Interviewer: This site on ribosomal protein uL13 from the Parcubacteria group mixes basic and acidic side chains with hydrophobic patches and exposed backbone. How does an antibody Fv satisfy them all?

The target sequence: MQRSLVVETHTFDASREPLGRLATKVAVLLMGKHRPSFQRHQKQPVRVVVTRSDAVMLTGRKEQQKMYRRHSGYVGHLKEFTADWMREHDSRVMIREAVSGMLPKNRLRKQLMKQLEIHKGDAK

The starting Fv: VH: QVQLVQSGAEVKKPGASVKVSCKASGYTFLLSDMHWVRQAPGQGLEWMGEIDPLREITNYNEKFNTRVTMTRDTSTSTVYMELSSLRSEDTAVYYCVLVPTETSTPPEDYWGQGTTVTVSS VL: DIQLTQSPSFLSASVGDRVTITCSASTSLKYLEWYQQKPGKAPKLLIYTTDRLASGVPSRFSGSGSGTEFTLTISSLQPEDFATYYCHQKFSRTKTFGQGTKLEIK

In silico complex, binder last:
């Protein structure tokens, strides 16, 4: 018997709401918590697309205070980047990290993140 | 396709409460942000607050924080705004605004037709 | 709360004119929105993220600015453009509108 798969797709515009709120909605959808068939250990057939990551914004003081950290590969060397710098150079990462941080740290987290698609501009 | 239909006009006495409804259709209710904005006669727009219908989490303008309550009913795709201890300064048109979480390109938000609330002695 | 101050509050112009409305914010903003409201109607989104046109908005509208200063420009005013225009910010917890600019026909 051939399996039927229906993928539930949700698309968001990052310019319309603060990153924290956007990330919460995306995480709930990726986990499938909105579905009656939700089970904590099962990946749901949900795809989430976020567009306009170049227009993502943080609420209020977080625009000045949020720092993104990278290791340079050197022992004890840590680079920090402002939200403005990340938006200009790596805006998809801003969204990806926010969503990832709201997912439970379990064995499905990496698989759920593969269901998230992020674009700097409008989706094509 | 997306429609917001608000409850009808209301006349209230000072000190009373008013509860305005806003029924949404043509969009996934739980995935949108719902806002309330009012406009007194001849005046500008004033943001009152918002509700996340997915989690029923609210964020109120501090000016109204002690007097406003926003709720939703997921079974009817309806949000409510209740304003208590009414004063004559609360006379205004009250709009609900649906901010869709799904994109169109370019983006669009949807406004209800407005509900006139008149507070007079 | 972030205060938005529009200039001018009132503007009289003729069809075909180039019109510019400014919005000053009390603190630096990443992005700004513009709304149009005609008498007896609900507001309509014109510009989002400072300089992008919303759905169905004619190309004669444009937005620009950064930091604390933003502008809305109508390159060739049409009869249907006579309305009140509001700037709007969603940067802070409390969202705010400018006081409005009423654009009337001369």
């Amino acid at each position: 018997m051939q399996r039927s798969l229906v993928v539930e797709t949700h698309t968001f515009d990052a310019s319309r709401e603060p990153l924290g709120r956007l990330a919460t909605k995306v995480a709930v959808l990726l986990m499938g918590k909105h579905r009656p068939s939700f089970q904590r250990h099962q990946k749901q057939p949900v795809r989430v697309v976020v567009t306009r990551s170049d227009a993502v914004m943080l609420t209020g003081r977080k625009e000045q205070q949020k720092m993104y950290r990278r290791h340079s590969g050197y022992v004890g060397h840590l680079k920090e980047f402002t939200a403005d710098w990340m938006r200009e150079h790596d805006s998809r990462v801003m969204i990806r990290e926010a969503v990832s941080g709201m997912l439970p740290k379990n064995r499905l987290r990496k698989q759920l993140m593969k269901q998230l698609e992020i674009h700097k501009g409008d989706a094509k | 396709q997306v429609q917001l239909v608000q409850s009808g006009a209301e006349v209230k006495k000072p000190g009373a409460s008013v509860k305005v409804s806003c029924k949404a259709s043509g969009y996934t209710f739980l995935l949108s942000d719902m806002h309330w904005v009012r406009q007194a006669p001849g005046q500008g727009l004033e943001w009152m607050g918002e509700i996340d219908p997915l989690r029923e989490i609210t964020n109120y303008n501090e000016k109204f924080n002690t007097r406003v309550t926003m709720t939703r009913d997921t079974s009817t795709s309806t949000v409510y705004m209740e304003l208590s201890s009414l004063r004559s300064e609360d006379t205004a048109v009250y709009y609900c605004v649906l901010v869709p979480t799904e994109t169109s390109t370019p983006p669009e938000d949807y406004w209800g037709q407005g509900t006139t609330v008149t507070v007079s002695s | 709360d972030i205060q938005l101050t529009q200039s001018p509050s009132f503007l009289s112009a003729s069809v075909g004119d180039r019109v510019t409305i400014t919005c000053s914010a009390s603190t630096s903003l990443k992005y700004l929105e513009w709304y149009q409201q005609k008498p007896g109607k609900a507001p309509k989104l014109l510009i989002y993220t400072t300089d992008r046109l919303a759905s169905g908005v004619p190309s004669r509208f444009s937005g620009s600015g950064s930091g604390t200063e933003f502008t809305l420009t109508i390159s060739s005013l049409q009869p249907e453009d006579f309305a009140t225009y509001y700037c709007h910010q969603k940067f802070s917890r409390t969202k705010t509108f400018g006081q409005g600019t009423k654009l009337e026909i001369k």

Designer: We can weigh that swap by swap, though every structure and outcome here is computed, not measured. H: and L: mark the antibody's heavy and light chains, each numbered sequentially. Unprefixed residues are the target's.

Interviewer: Take H:Met34Phe/H:Pro100Ala/L:Phe91Arg. Neither heavy-chain residue holds a steady contact, while L:Phe91, in CDR-L3, meets Glu63 and the Gly60 backbone. How would you characterise the outcome?

Designer: Improved predicted binding, making this the current lead. L:Arg91 hydrogen-bonds to the backbone of Ala55 and Val56 and rests against Met57. Arginine suits exposed carbonyls, which may offset the lost salt bridges to Asp84 and Arg16, but no swap earns sole credit.

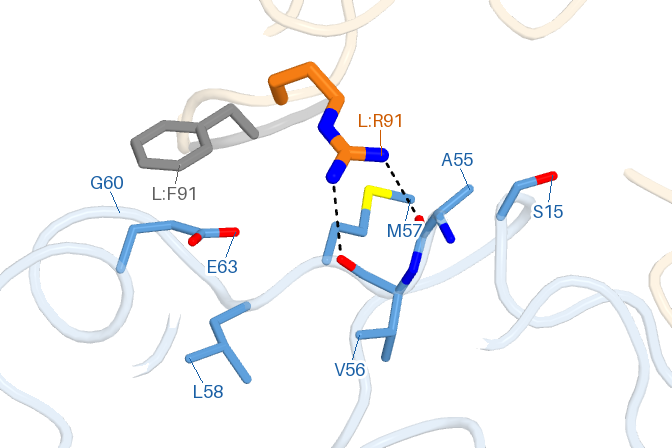
L:Phe91Arg beside Ala55, Val56, Met57, Gly60 and Glu63, with the old side chain gray, the new one orange and target residues blue. These views use one predicted model apiece and draw its polar contacts as dashes; the text goes by what most predictions agree on, which may be fewer bonds.

Interviewer: In CDR-H1, H:Asp33 forms salt bridges with Arg21 and Lys25, close to the like-charged Glu17. In CDR-H3, H:Glu102 contacts His10 and Phe12. Does H:Asp33Thr/H:Glu102Val bring stronger binding?

Designer: No, predicted binding roughly matches the current lead, which stays. H:Thr33 hydrogen-bonds to Glu17 and Lys25, and H:Val102 only grazes Thr11. Relief from repulsion may balance the lost salt bridges.

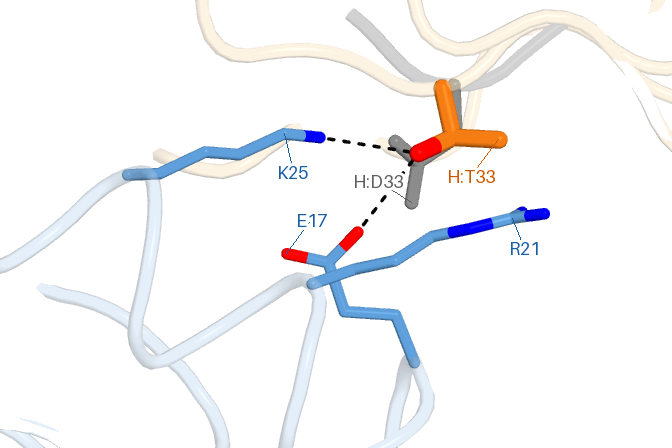
H:Asp33Thr with Glu17, Arg21 and Lys25.

Interviewer: H:Thr101 pairs with the Asp13 backbone and hydrogen-bonds to Glu17 and Lys25. The framework's L:Tyr48 brushes Asp13, Ser15 and Arg52. Say whether H:Thr101Arg/L:Tyr48Arg raises binding.

Designer: It doesn't; predicted binding falls sharply, and no reliable pose emerges. Long cations may fit poorly near Arg16, Lys25 and Arg52, but that is conjecture.

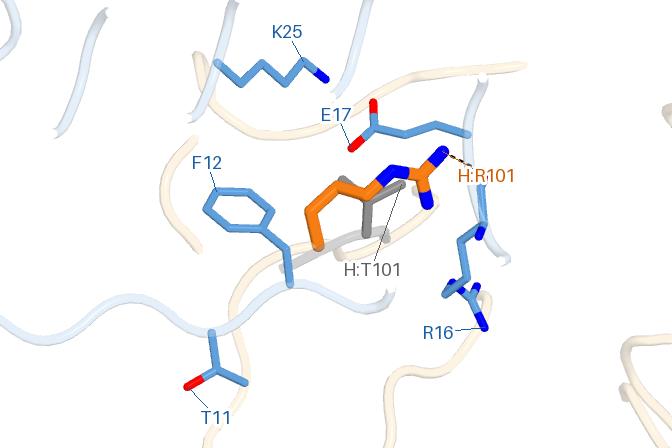
H:Thr101Arg with Phe12, Arg16, Glu17 and Lys25.

Interviewer: Is H:Ser32Gly/H:Asp33Ile/H:Asp52Glu a favourable change? All three original residues engage Arg21, the serine by a backbone hydrogen bond and the aspartates by salt bridges.

Designer: No, it is predicted to be unfavourable. H:Glu52 keeps its bridge, but H:Gly32 hardly reaches Lys25 and H:Ile33 just lies against Glu17. Isoleucine offers these charges no polar partner, a plausible cost.

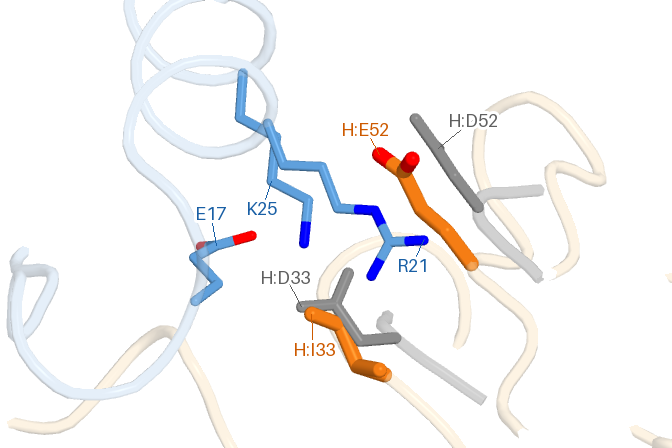
H:Asp33Ile/H:Asp52Glu with Glu17, Arg21 and Lys25.

Interviewer: Would you expect H:Ser32Thr/H:Glu102Thr to help, starting from that serine's bond to Arg21 and the glutamate's hydrogen bond to His10?

Designer: No, it should hinder engagement. The backbone bond shifts to Lys25, and H:Thr102 touches only Phe12. The valine variant also gives up His10 without a net penalty, so that loss alone is no clear explanation.

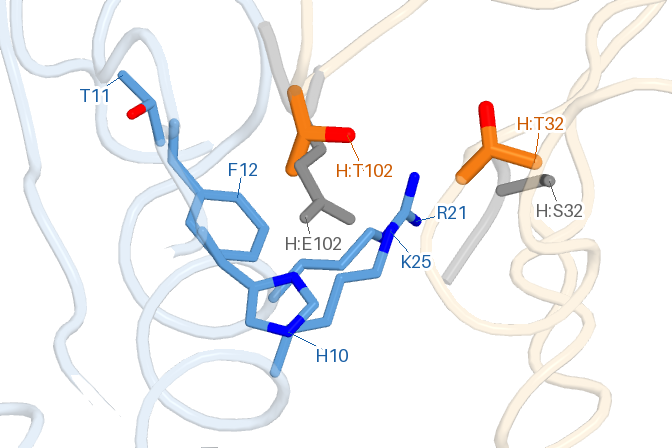
H:Ser32Thr/H:Glu102Thr with His10, Phe12, Arg21 and Lys25.

Interviewer: H:Leu30 only skims Arg21, and H:Ala100 skims Arg16. What is the outcome of H:Leu30Phe/H:Ala100Tyr?

Designer: Severely impaired binding is predicted, with no dependable pose. A light contact need not mean spare room, and either ring might crowd its loop.

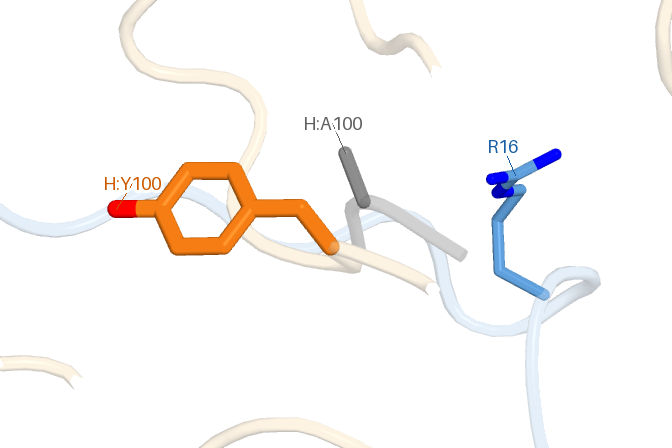
H:Ala100Tyr with Arg16.

Interviewer: H:Thr103 pairs backbone to backbone with Thr11, on a target strand, and H:Leu30 still skims Arg21. Does H:Leu30His/H:Thr103Ile strengthen binding?

Designer: No, modelled binding weakens. H:Ile103 keeps the pairing and adds packing against Thr11, Phe12 and Asp13, while H:His30 grazes Lys25. Elsewhere, L:Thr49 lets go of Arg52 and H:Thr101 loses its bond to Lys25, perhaps outweighing the local gain.

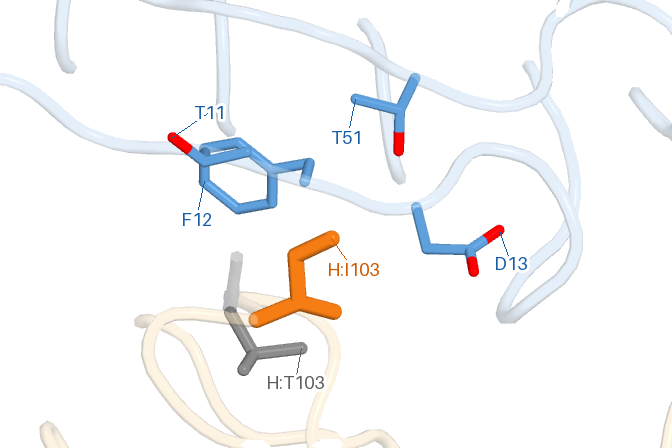
H:Thr103Ile with Thr11, Phe12 and Asp13.

Interviewer: H:Ala100 has its faint Arg16 contact, and H:Pro106 has no lasting partner. Does H:Ala100Pro/H:Pro106Gly raise binding?

Designer: It lowers it, in the prediction. Both new residues make backbone hydrogen bonds to Arg16, but H:Thr101 loses its bonds to Asp13 and Glu17. Moving a proline probably reshapes CDR-H3 at that anchor's expense.

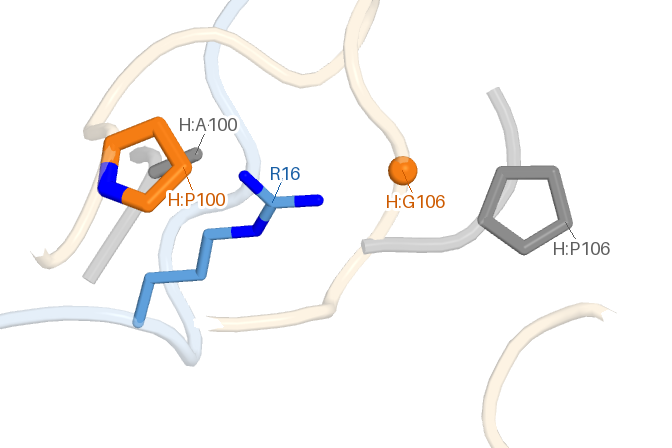
H:Ala100Pro/H:Pro106Gly with Arg16.

Interviewer: H:Pro53, in CDR-H2, lightly touches Arg21, and H:Glu102 sits against His10 and Phe12. Is H:Pro53Arg/H:Glu102Asp favourable?

Designer: No, the prediction is strongly unfavourable and yields no trustworthy pose. Placing arginine near Arg21 while removing a proline's rigidity is suspect, though the shorter acid may contribute.

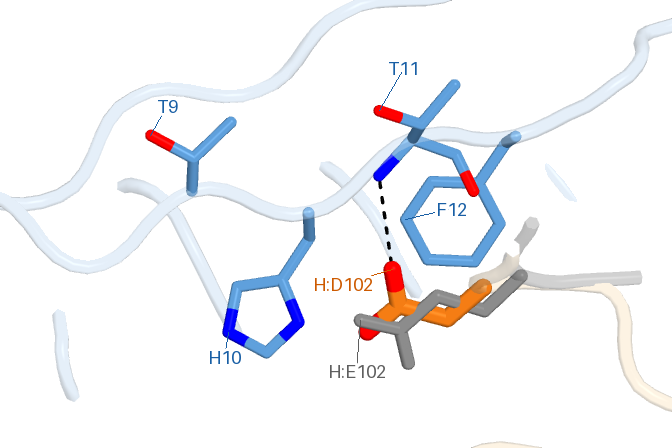
H:Glu102Asp with His10, Thr11 and Phe12.

Interviewer: H:Leu31 lies against Lys25 and Leu29 on a target helix, and L:Lys30, in CDR-L1, sits near Arg87. Would you expect H:Leu31Phe/L:Lys30Arg to help?

Designer: Yes, it should help, and it becomes the current lead. H:Phe31 keeps the backbone bond to Lys25 and extends its packing to Val28, so the ring seems to cover this hydrophobic patch better. L:Arg30 forms a salt bridge with Asp84 and leans on Arg87. Either swap could be responsible.

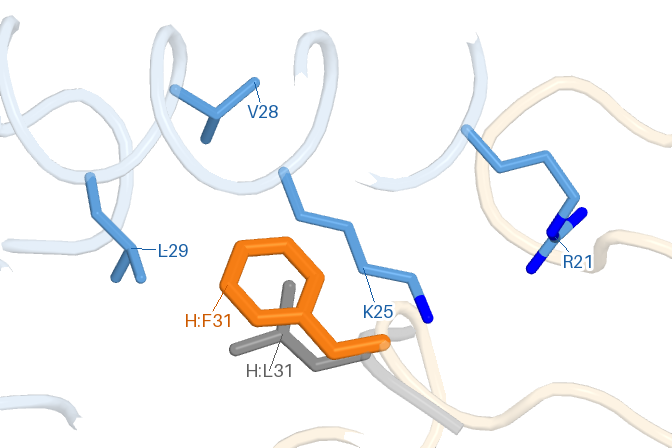
H:Leu31Phe with Lys25, Val28 and Leu29.

Interviewer: H:Pro107 rests on Arg16. L:Lys90 contacts Met57 and brings its positive charge close to Arg16. How does H:Pro107Ala/L:Lys90Ser fare?

Designer: Predicted binding improves, and the current lead takes both swaps. H:Ala107 still meets Arg16, L:Ser90 brushes Met57 and Thr59, and H:Phe31 now reaches Phe12. Removing repulsion near Arg16 may be the benefit, even as the Asp84 bridge disappears.

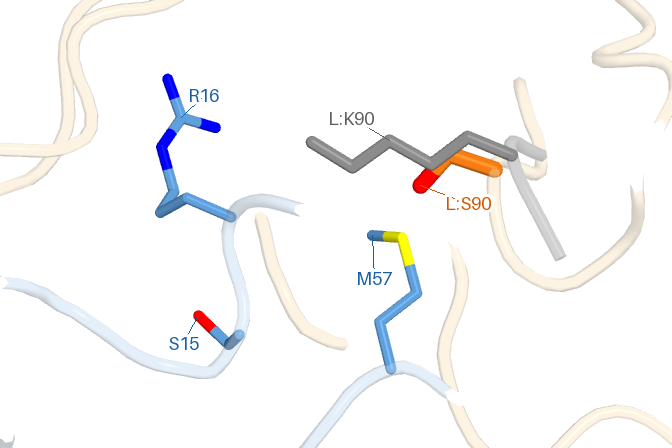
L:Lys90Ser with Ser15, Arg16 and Met57.

Interviewer: H:Ser104 has no stable contact. L:Arg91 now bonds to the backbone of Ser15, Ala55 and Val56. Does H:Ser104Thr/L:Arg91Phe give stronger binding?

Designer: No, computed binding weakens. H:Thr104 finds no partner either, and L:Phe91 merely grazes Leu58 and Thr59. A phenyl ring cannot donate those hydrogen bonds, the likely cause, which also fits the first variant.

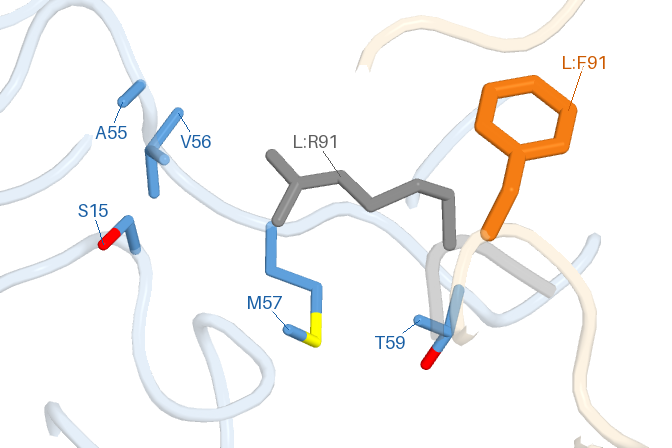
L:Arg91Phe with Ser15, Ala55, Val56, Met57 and Thr59.

Interviewer: H:Asp33 bridges Arg21 and Lys25, while H:Thr101 hydrogen-bonds to Glu17 and Lys25. Say whether H:Asp33Asn/H:Thr101Asp raises binding.

Designer: It doesn't; the predicted drop is large. H:Asn33 bonds to Glu17 and Lys25, much as threonine does there, which points suspicion at H:Asp101. That acid gains a salt bridge with Lys25 but puts negative charge beside Glu17, where the hydroxyl could serve both.

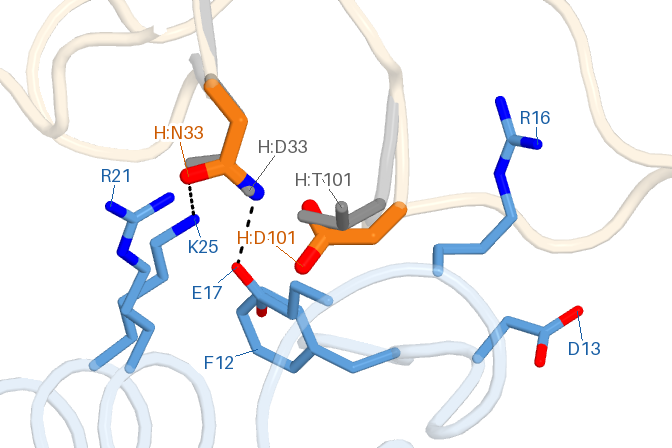
H:Asp33Asn/H:Thr101Asp with Asp13, Glu17, Arg21 and Lys25.

Interviewer: Is H:Asp33Tyr/H:Val99Thr/L:Ser90Thr favourable? The aspartate holds its salt bridges, the valine is just within reach of Arg16, and the serine brushes Met57 and Thr59.

Designer: No, unfavourable by prediction. H:Tyr33 lies against Glu17, Pro18 and Arg21, H:Thr99 meets Arg16, and L:Thr90 changes little. As with isoleucine, packing at H:33 seems a poor substitute for polar bonds, although the swaps cannot be separated.

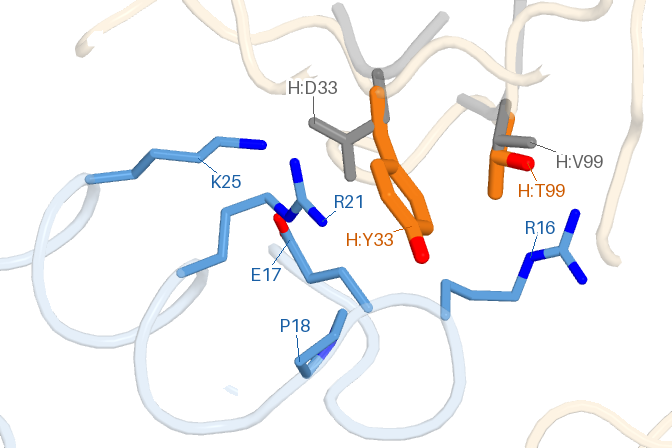
H:Asp33Tyr/H:Val99Thr with Arg16, Glu17, Pro18, Arg21 and Lys25.

Interviewer: Which design comes out best overall?

Designer: The one carrying H:Leu31Phe/H:Met34Phe/H:Pro100Ala/H:Pro107Ala and L:Lys30Arg/L:Lys90Ser/L:Phe91Arg. Its predicted binding is far better than the starting Fv's, with moderate confidence in the interface.

Its sequence: VH: QVQLVQSGAEVKKPGASVKVSCKASGYTFLFSDFHWVRQAPGQGLEWMGEIDPLREITNYNEKFNTRVTMTRDTSTSTVYMELSSLRSEDTAVYYCVLVATETSTPAEDYWGQGTTVTVSS VL: DIQLTQSPSFLSASVGDRVTITCSASTSLRYLEWYQQKPGKAPKLLIYTTDRLASGVPSRFSGSGSGTEFTLTISSLQPEDFATYYCHQSRSRTKTFGQGTKLEIK

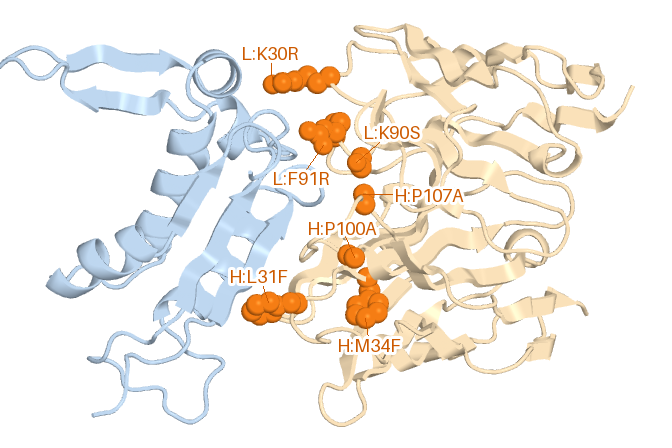
The final complex, with the target pale blue, the binder pale orange and side chains that differ from the start as orange spheres.

Interviewer: What does this target want from a binder?

Designer: The predictions favor CDR-H3 backbone pairing with Thr11 and Asp13, and a small neutral hydroxyl at H:101 between Glu17 and Lys25. Arg21 suits acids such as H:Asp33 and H:Glu50, though threonine at H:33 can be tolerated. They also favor an aromatic ring at H:31 over the Leu29 patch, arginine at L:91 for the backbone around Ala55, arginine at L:30, and small uncharged residues at L:90 and H:107.

Since the swaps come in groups, the warnings are inferences: avoid either charge at H:101, bulky side chains at H:33 or H:100, added positive charge near Arg16 or Arg21, and contacts gained by disturbing the CDR-H3 anchor.